# Nanobody design review: a DUF465 domain-containing protein from Pseudomonadota

The nanobody covers a largely helical face of a DUF465 domain-containing protein from Pseudomonadota. Leucine and isoleucine side chains lie there among polar and charged ones, with a loop at one end. All structures and outcomes described here are computed, not measured, and each design is scored at its predicted interface.

Target sequence: MQTEHLDHALEQEFAGHGQTIHNLKVSDPAFKSLLELNHQIWREIHNIENGVTAASDDYLTALRKQRLSILDDVARHISAAEQ

Starting nanobody: QVQLAESGGGLVQPGGSLRLSCSASGGTEGILMNGWYRQAPGKQRELVASILNSDSGYTNYADSVKGRFTISRDNVEKRVYLEMNNLKPEDTAVYYCNAASEGVEYWGQGTQVTVSS

In silico complex, binder last:
Amino acid sequence: MQTEHLDHALEQEFAGHGQTIHNLKVSDPAFKSLLELNHQIWREIHNIENGVTAASDDYLTALRKQRLSILDDVARHISAAEQ
Amino acid sequence: QVQLAESGGGLVQPGGSLRLSCSASGGTEGILMNGWYRQAPGKQRELVASILNSDSGYTNYADSVKGRFTISRDNVEKRVYLEMNNLKPEDTAVYYCNAASEGVEYWGQGTQVTVSS
Repeated sequence: MQTEHLDHALEQEFAGHGQTIHNLKVSDPAFKSLLELNHQIWREIHNIENGVTAASDDYLTALRKQRLSILDDVARHISAAEQ
Repeated sequence: QVQLAESGGGLVQPGGSLRLSCSASGGTEGILMNGWYRQAPGKQRELVASILNSDSGYTNYADSVKGRFTISRDNVEKRVYLEMNNLKPEDTAVYYCNAASEGVEYWGQGTQVTVSS
């Protein structure tokens, strides 16, 4: 059973950094937790956008803003690992 | 089932400060995000600030309050705070505490904040 749709979306966002993401996910528990949080937020946004979950516009906006903050932090981890 | 209660509202002069508190009870372990919203007379309710329930505690703010308001969470006391500084008349509104998970939102009854000279 593939779950790569969710991980694939993150890898598309950071194209060319897949090996670094993989290495960090395996070796850095804080980074792994950050990816898990990103996955949770992305999935909830996806479910709202596709009508699976009903939610207010303000809630969806808040989730999107939070995901941007998480992605910035992912970017910082990747940059630090690549020097 | 989550129950939320706000406190700390009141009357304050422009430039003044208030700290709102939101207490939560019930099954709070599943809450993904907390927020503060406000509704001024005759206006739509708007998101003021939000905070994720994570170790990093990511926060976001409406542009109109950035630099003046701070949202924070105390997981031990099960409280969410909104520290409001340099208050302006346009901040006058009923402020509502919000808790959310998987599209389910819980709301407090609101606390009035009035900023008037």

At the start, the binder's CDR1 rests on target I41 and the helix from Y59 to Q66. CDR2 gathers around target Q66 and extends to L34, L37 and D73, while CDR3 hydrogen-bonds to target E44 and S56. Each design is made from the best one so far, called the parent, and compared with it. Changes carry forward only when a design becomes the parent.

1. S56F replaces a CDR2 serine that has no consistent contact with the target. Predicted affinity rises, and this design becomes the parent. The phenylalanine lies against target S33, L34 and L37. The gain probably comes from covering nonpolar helix surface that serine is too small and polar to use.

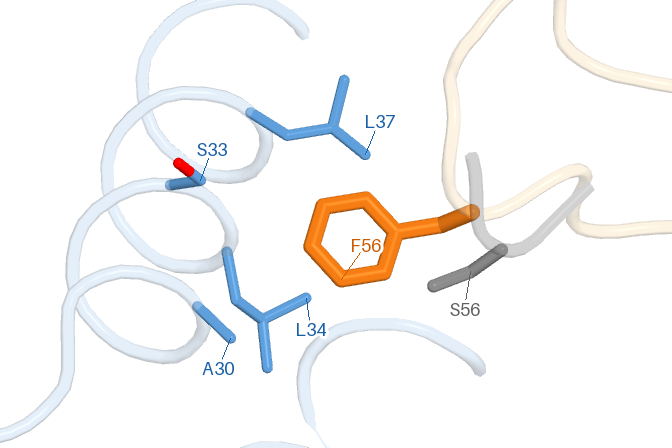
S56F beside target A30, S33, L34 and L37, with the old side chain in gray, the new one in orange and target residues in blue. Dashes in these pictures mark polar contacts in a single prediction; the description keeps to bonds found in a majority of the models.

2. Y58L/G103V alters two loops. In CDR2, Y58 contacts target L34, L37, S69 and I70 and hydrogen-bonds to D73 and, through backbone, to Q66. In CDR3, the G103 backbone bonds to target E44. The design is far inferior by the score. No reliable pose emerges, so there are no contacts to explain the loss, and it cannot be assigned to either change.

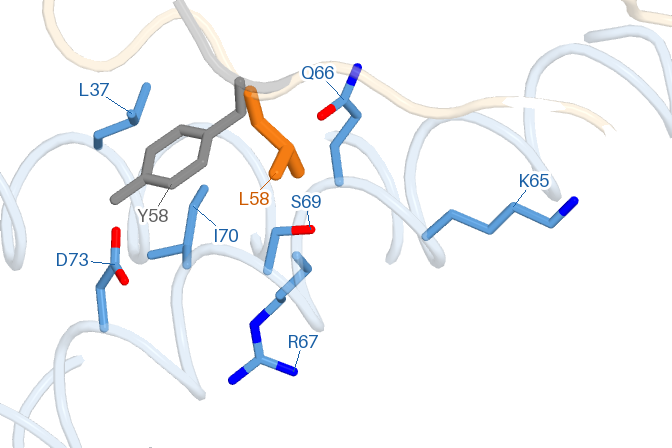
Y58L laid onto the parent's pose, with target L37, Q66, S69, I70 and D73.

3. A100Y/E102K changes a CDR3 alanine that rests on target Y59 and a glutamate whose backbone bonds to target E44. Predicted binding is essentially unchanged. The new tyrosine contacts target E44, A55 and Y59 and hydrogen-bonds to E44, but the lysine finds no stable partner, and binder G103 loses its bond to E44. The new contacts may simply offset the lost backbone bonds.

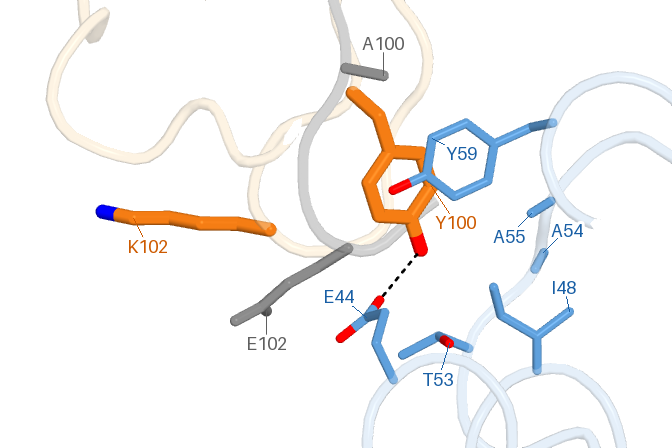
A100Y/E102K with target E44, A55 and Y59.

4. Y58N puts a small amide in place of the CDR2 tyrosine that spans target L34, L37, S69, I70 and D73. The design scores about level with the parent. Asparagine keeps the hydrogen bonds to target Q66 and D73 and adds one to S69, while binder L52 shifts from target I41 to I70. These interactions appear to make up for the missing ring.

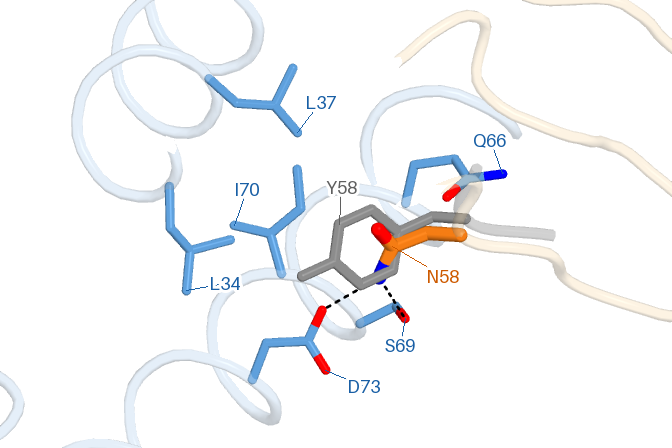
Y58N with target L34, L37, Q66, S69, I70 and D73.

5. G103Y adds a large ring to the CDR3 glycine whose backbone bonds to target E44. Predicted affinity falls sharply, and the binder cannot be placed with confidence. The loop may need glycine's flexibility, or may have no room for a side chain. Either would also fit design 2, which has valine here.

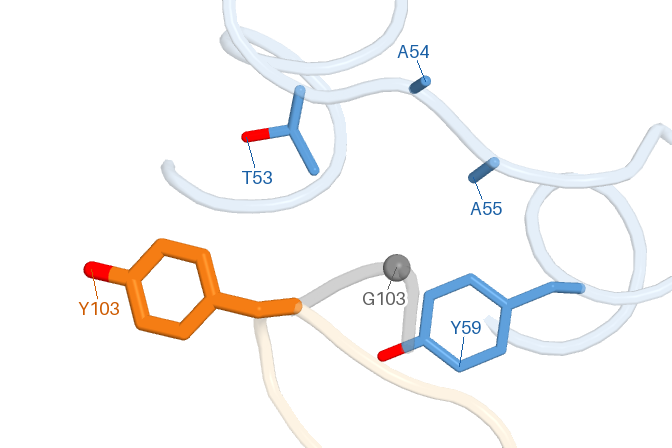
G103Y laid onto the parent's pose, with target T53, A54, A55 and Y59.

6. I51D makes an acid of a CDR2 isoleucine that only grazes target Q66. Predicted binding is greatly reduced, with no dependable pose. So slight a contact does not explain the result. This isoleucine usually faces into a nanobody's own core, where a charge could unsettle the strand that presents binder S50 and L52.

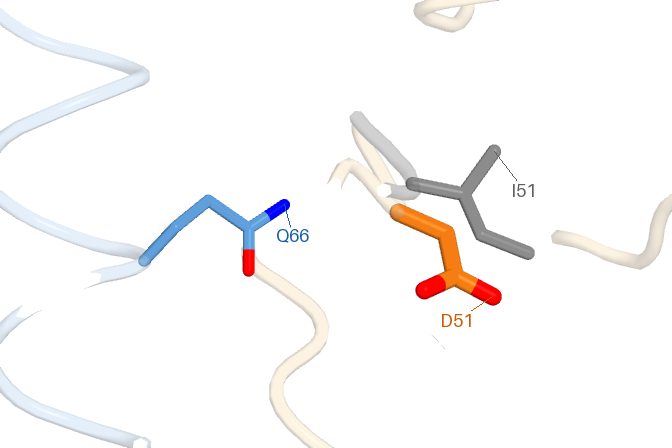
I51D laid onto the parent's pose, with target Q66.

7. Y58R brings a positive charge to the CDR2 site where tyrosine covers target L34, L37 and I70 and bonds to D73. The change is predicted to weaken binding. Arginine forms a salt bridge with target D73 and bonds to S69, but also comes close to target R76. It leaves both leucines, and binder F56 loses target L37. Repulsion and poorer packing plausibly outweigh the salt bridge.

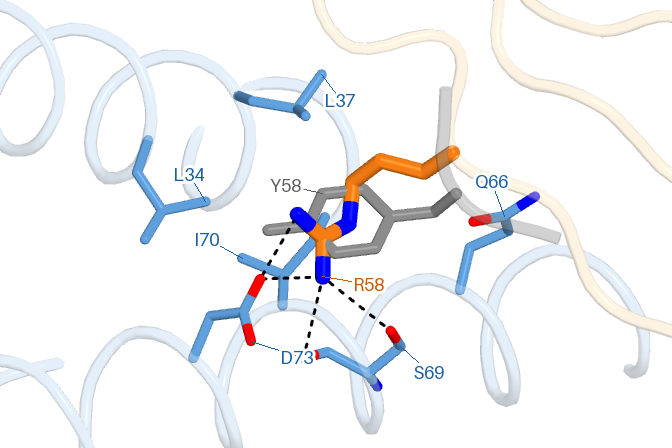
Y58R with target L34, L37, S69, I70 and D73.

8. F56W enlarges the CDR2 ring that lies on target S33, L34 and L37. Predicted affinity holds about steady, so phenylalanine stays. Tryptophan keeps both leucines, reaches target A30 and hydrogen-bonds to S33. The smaller ring seems already to capture most of what this patch offers.

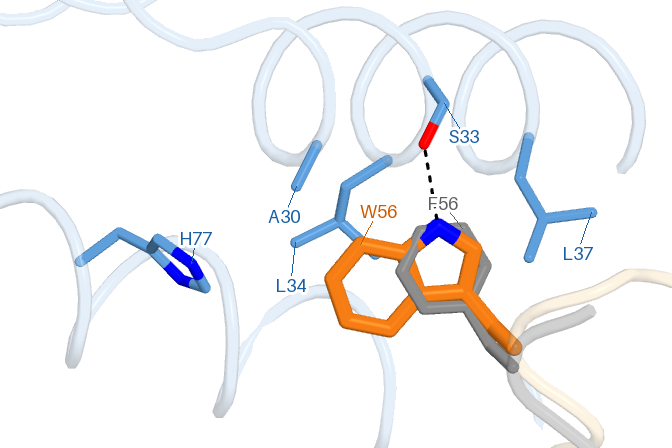
F56W with target A30, S33, L34 and L37.

9. E102S shortens and neutralizes the CDR3 residue whose backbone bonds to target E44. The design is superior by the score and becomes the parent. Serine keeps that bond, and binder L32 gains contact with target E44, although binder G103 loses its bond there. Because position 102 binds through its backbone, a long side chain may only get in the way. Removing an acid near E44 could also help.

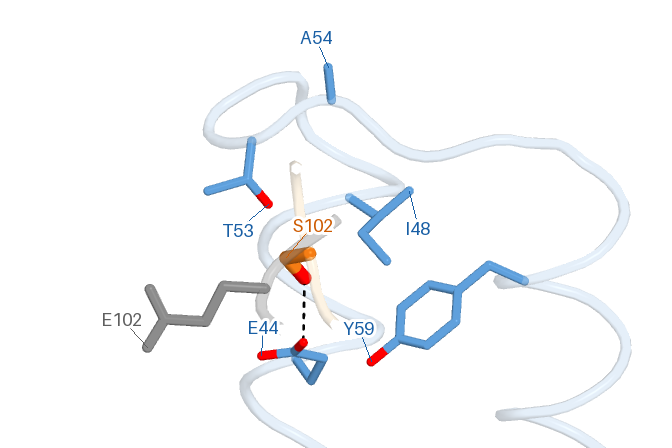
E102S with target E44, I48, T53, A54 and Y59.

10. A100G/S101I changes adjacent CDR3 residues: the alanine sits against target Y59, and the serine only brushes target E44 and Y59. Predicted binding is improved, and both changes pass into the new parent. Neither new residue does more than graze Y59. Elsewhere, binder E105 settles on target Y59, binder L32 reaches target Q40, and binder G103 regains its bond to target E44. Binder M33, R45 and F56 lose contacts with target Q66, D58 and L37, respectively. The benefit probably comes from a reseated loop, and neither change can be credited alone.

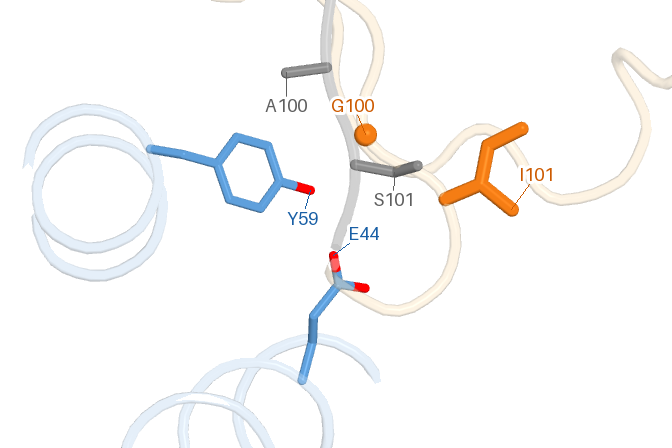
A100G/S101I with target E44 and Y59.

11. G100A/S102E restores two starting residues in CDR3, where the glycine lightly touches target Y59 and the serine lightly touches target E44 and T53. Predicted affinity falls. Alanine again rests on Y59 and glutamate adds no firm contact, while binder E105 loses its bond to the backbone of target S56 and binder L52 leaves target L37. A cost from glutamate would agree with design 9, but alanine's share is unknown.

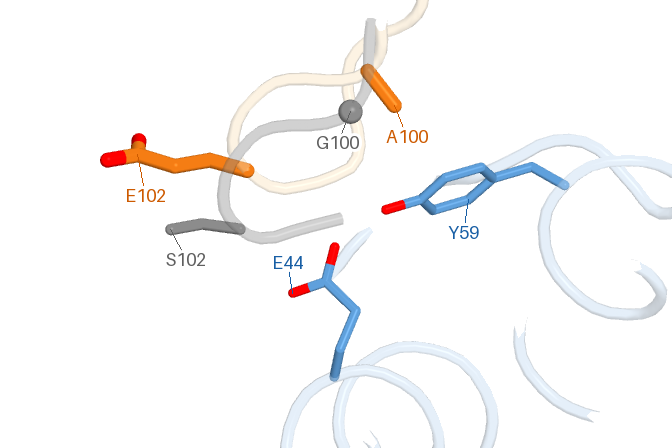
G100A/S102E with target E44 and Y59.

12. S102G removes the side chain from a CDR3 residue in marginal contact with target E44 and T53. Predicted binding is about the same, and serine is retained. Glycine makes a backbone hydrogen bond to E44, which suggests that the serine hydroxyl is dispensable and small size matters more.

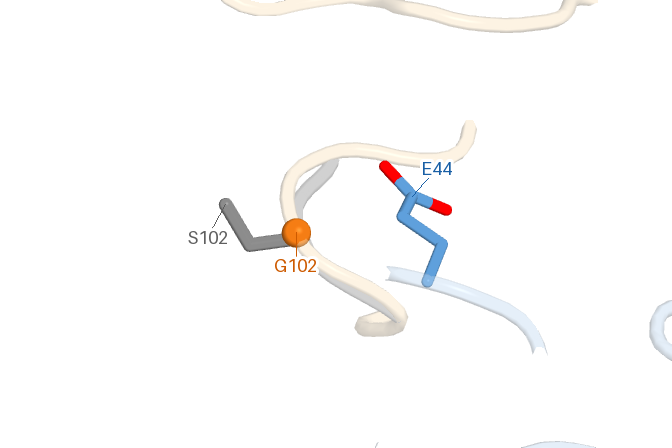
S102G with target E44.

13. F56Y/T59I adds a hydroxyl to the CDR2 ring on target S33 and L34 and replaces a nearby threonine that skims target Q66. The pair is predicted to weaken binding greatly. Tyrosine keeps L34 and bonds to the backbone of target A30 but leaves S33, while isoleucine still only skims Q66. These modest shifts do not account for so large a loss, and either change could be responsible.

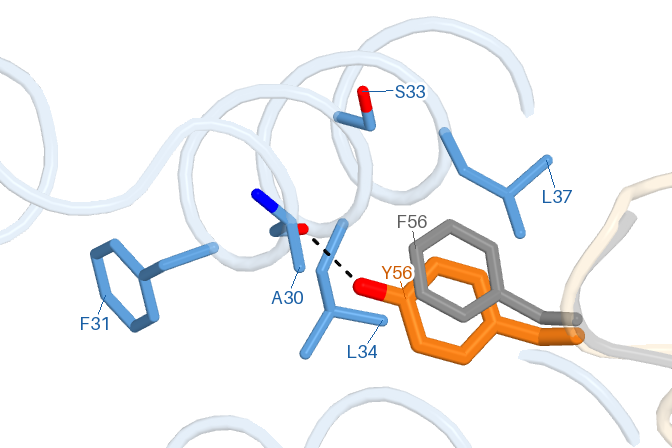
F56Y with target A30, F31, S33, L34 and L37.

14. Y58S cuts back the CDR2 tyrosine that contacts target L34, L37, S69 and I70 and bonds to D73. The design is inferior by the score. Serine bonds only to target Q66, although binder L52 and F56 take up some of the vacated surface. Unlike asparagine in design 4, it gives up both the ring and the bond to D73, which is probably too much to recover.

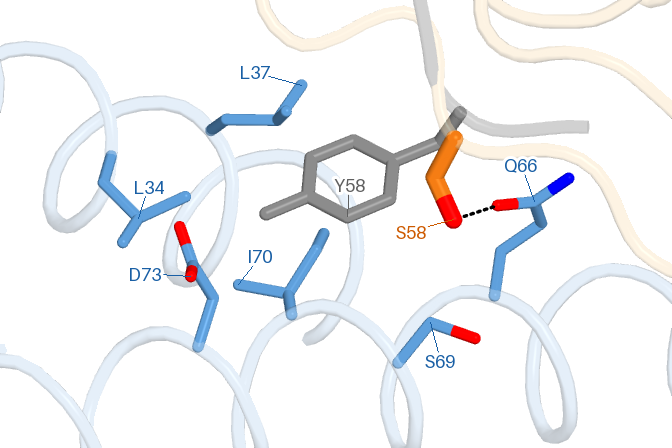
Y58S with target L34, L37, Q66, S69, I70 and D73.

15. E105L swaps leucine for the CDR3 glutamate that lies on target Y59 and hydrogen-bonds to both the side chain and backbone of target S56. Predicted affinity falls steeply. Leucine contacts target D58 and Y59 but cannot make those bonds. Binder L32 also loses target Q40 and E44, and binder G103 loses E44. The carboxylate appears to anchor this end of the interface in a way that nonpolar contact cannot replace.

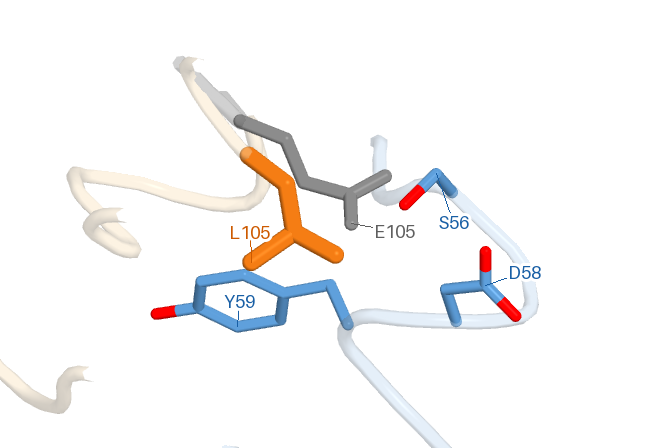
E105L with target S56, D58 and Y59, the parent laid onto the new pose.

16. L52W enlarges the CDR2 leucine nestled among target L37, I41 and Q66. The design is far inferior by the score, and the prediction yields no trustworthy pose. The likely cause is crowding, since a space that suits leucine may not admit a rigid double ring.

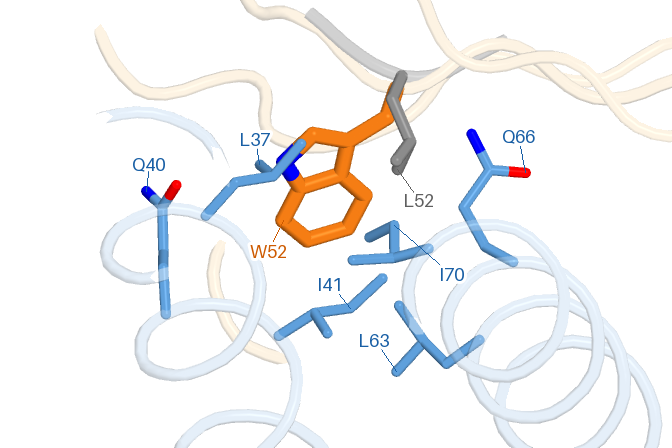
L52W with target L37, Q40, I41, L63, Q66 and I70.

17. S50E lengthens and charges the CDR2 serine that makes side-chain and backbone hydrogen bonds with target Q66. Predicted binding is reduced. Glutamate loses both bonds and lies against target A62, while binder L52 and N60 lose target L37 and K65, respectively. A short hydroxyl side chain seems better matched to the nearby glutamine amide.

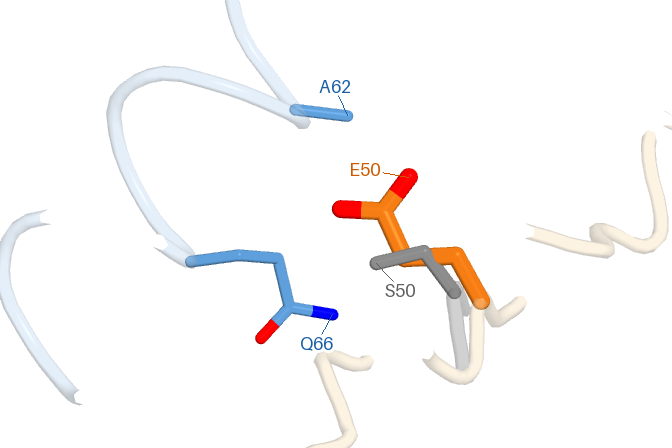
S50E with target A62 and Q66.

18. L32F/S102D changes the CDR1 leucine on target Q40, I41 and E44, and the CDR3 serine at the fringe of target E44 and T53. Predicted binding is effectively unchanged, and the parent stands. Phenylalanine adds contacts with target L37 and L63, while aspartate puts a negative charge close to E44. Extra packing and repulsion may cancel, or both changes may be neutral.

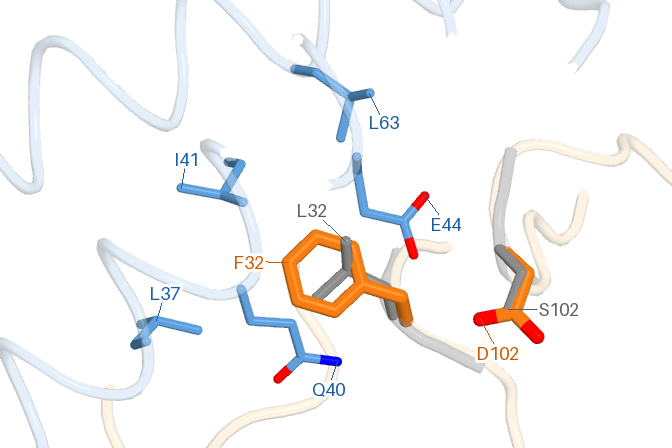
L32F/S102D with target L37, Q40, I41, E44 and L63.

The best overall is design 10, which carries S56F/A100G/S101I/E102S. It is far superior to the starting nanobody by the score, and its interface is predicted with confidence.

Final nanobody: QVQLAESGGGLVQPGGSLRLSCSASGGTEGILMNGWYRQAPGKQRELVASILNSDFGYTNYADSVKGRFTISRDNVEKRVYLEMNNLKPEDTAVYYCNAGISGVEYWGQGTQVTVSS

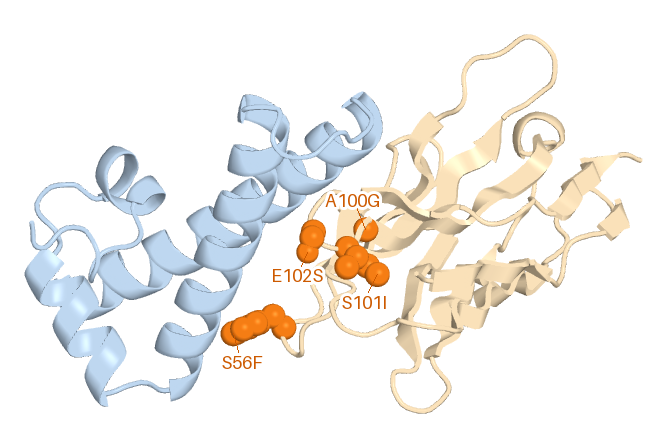
The final complex, with the target in pale blue, the binder in pale orange and side chains that differ from the start as orange spheres.

On the helical face, the predictions favor nonpolar side chains of fitting size. Binder F56 covers target S33 and L34, and tryptophan serves about as well. Binder L52 fits among target L37, I41 and Q66. Binder L32 and M33 extend the packing over target I41, Y59, A62 and L63, though neither is varied alone.

They also favor keeping three polar anchors: a short hydroxyl at binder 50 for target Q66, a carboxylate at binder 105 for target S56, and a neutral residue at binder 58 that can hydrogen-bond to target D73, either tyrosine or asparagine. Near target E44 and Y59, CDR3 scores best with the G100 and I101 pair, serine or glycine at 102, and glycine at 103.

In the binder, the predictions argue against added bulk at 52 or 103, acids at 50 or 51, arginine or serine at 58, glutamate at 102, leucine at 105, and the F56Y/T59I combination. A new salt bridge or hydrogen bond is best weighed against the neighboring charges and the contacts it displaces.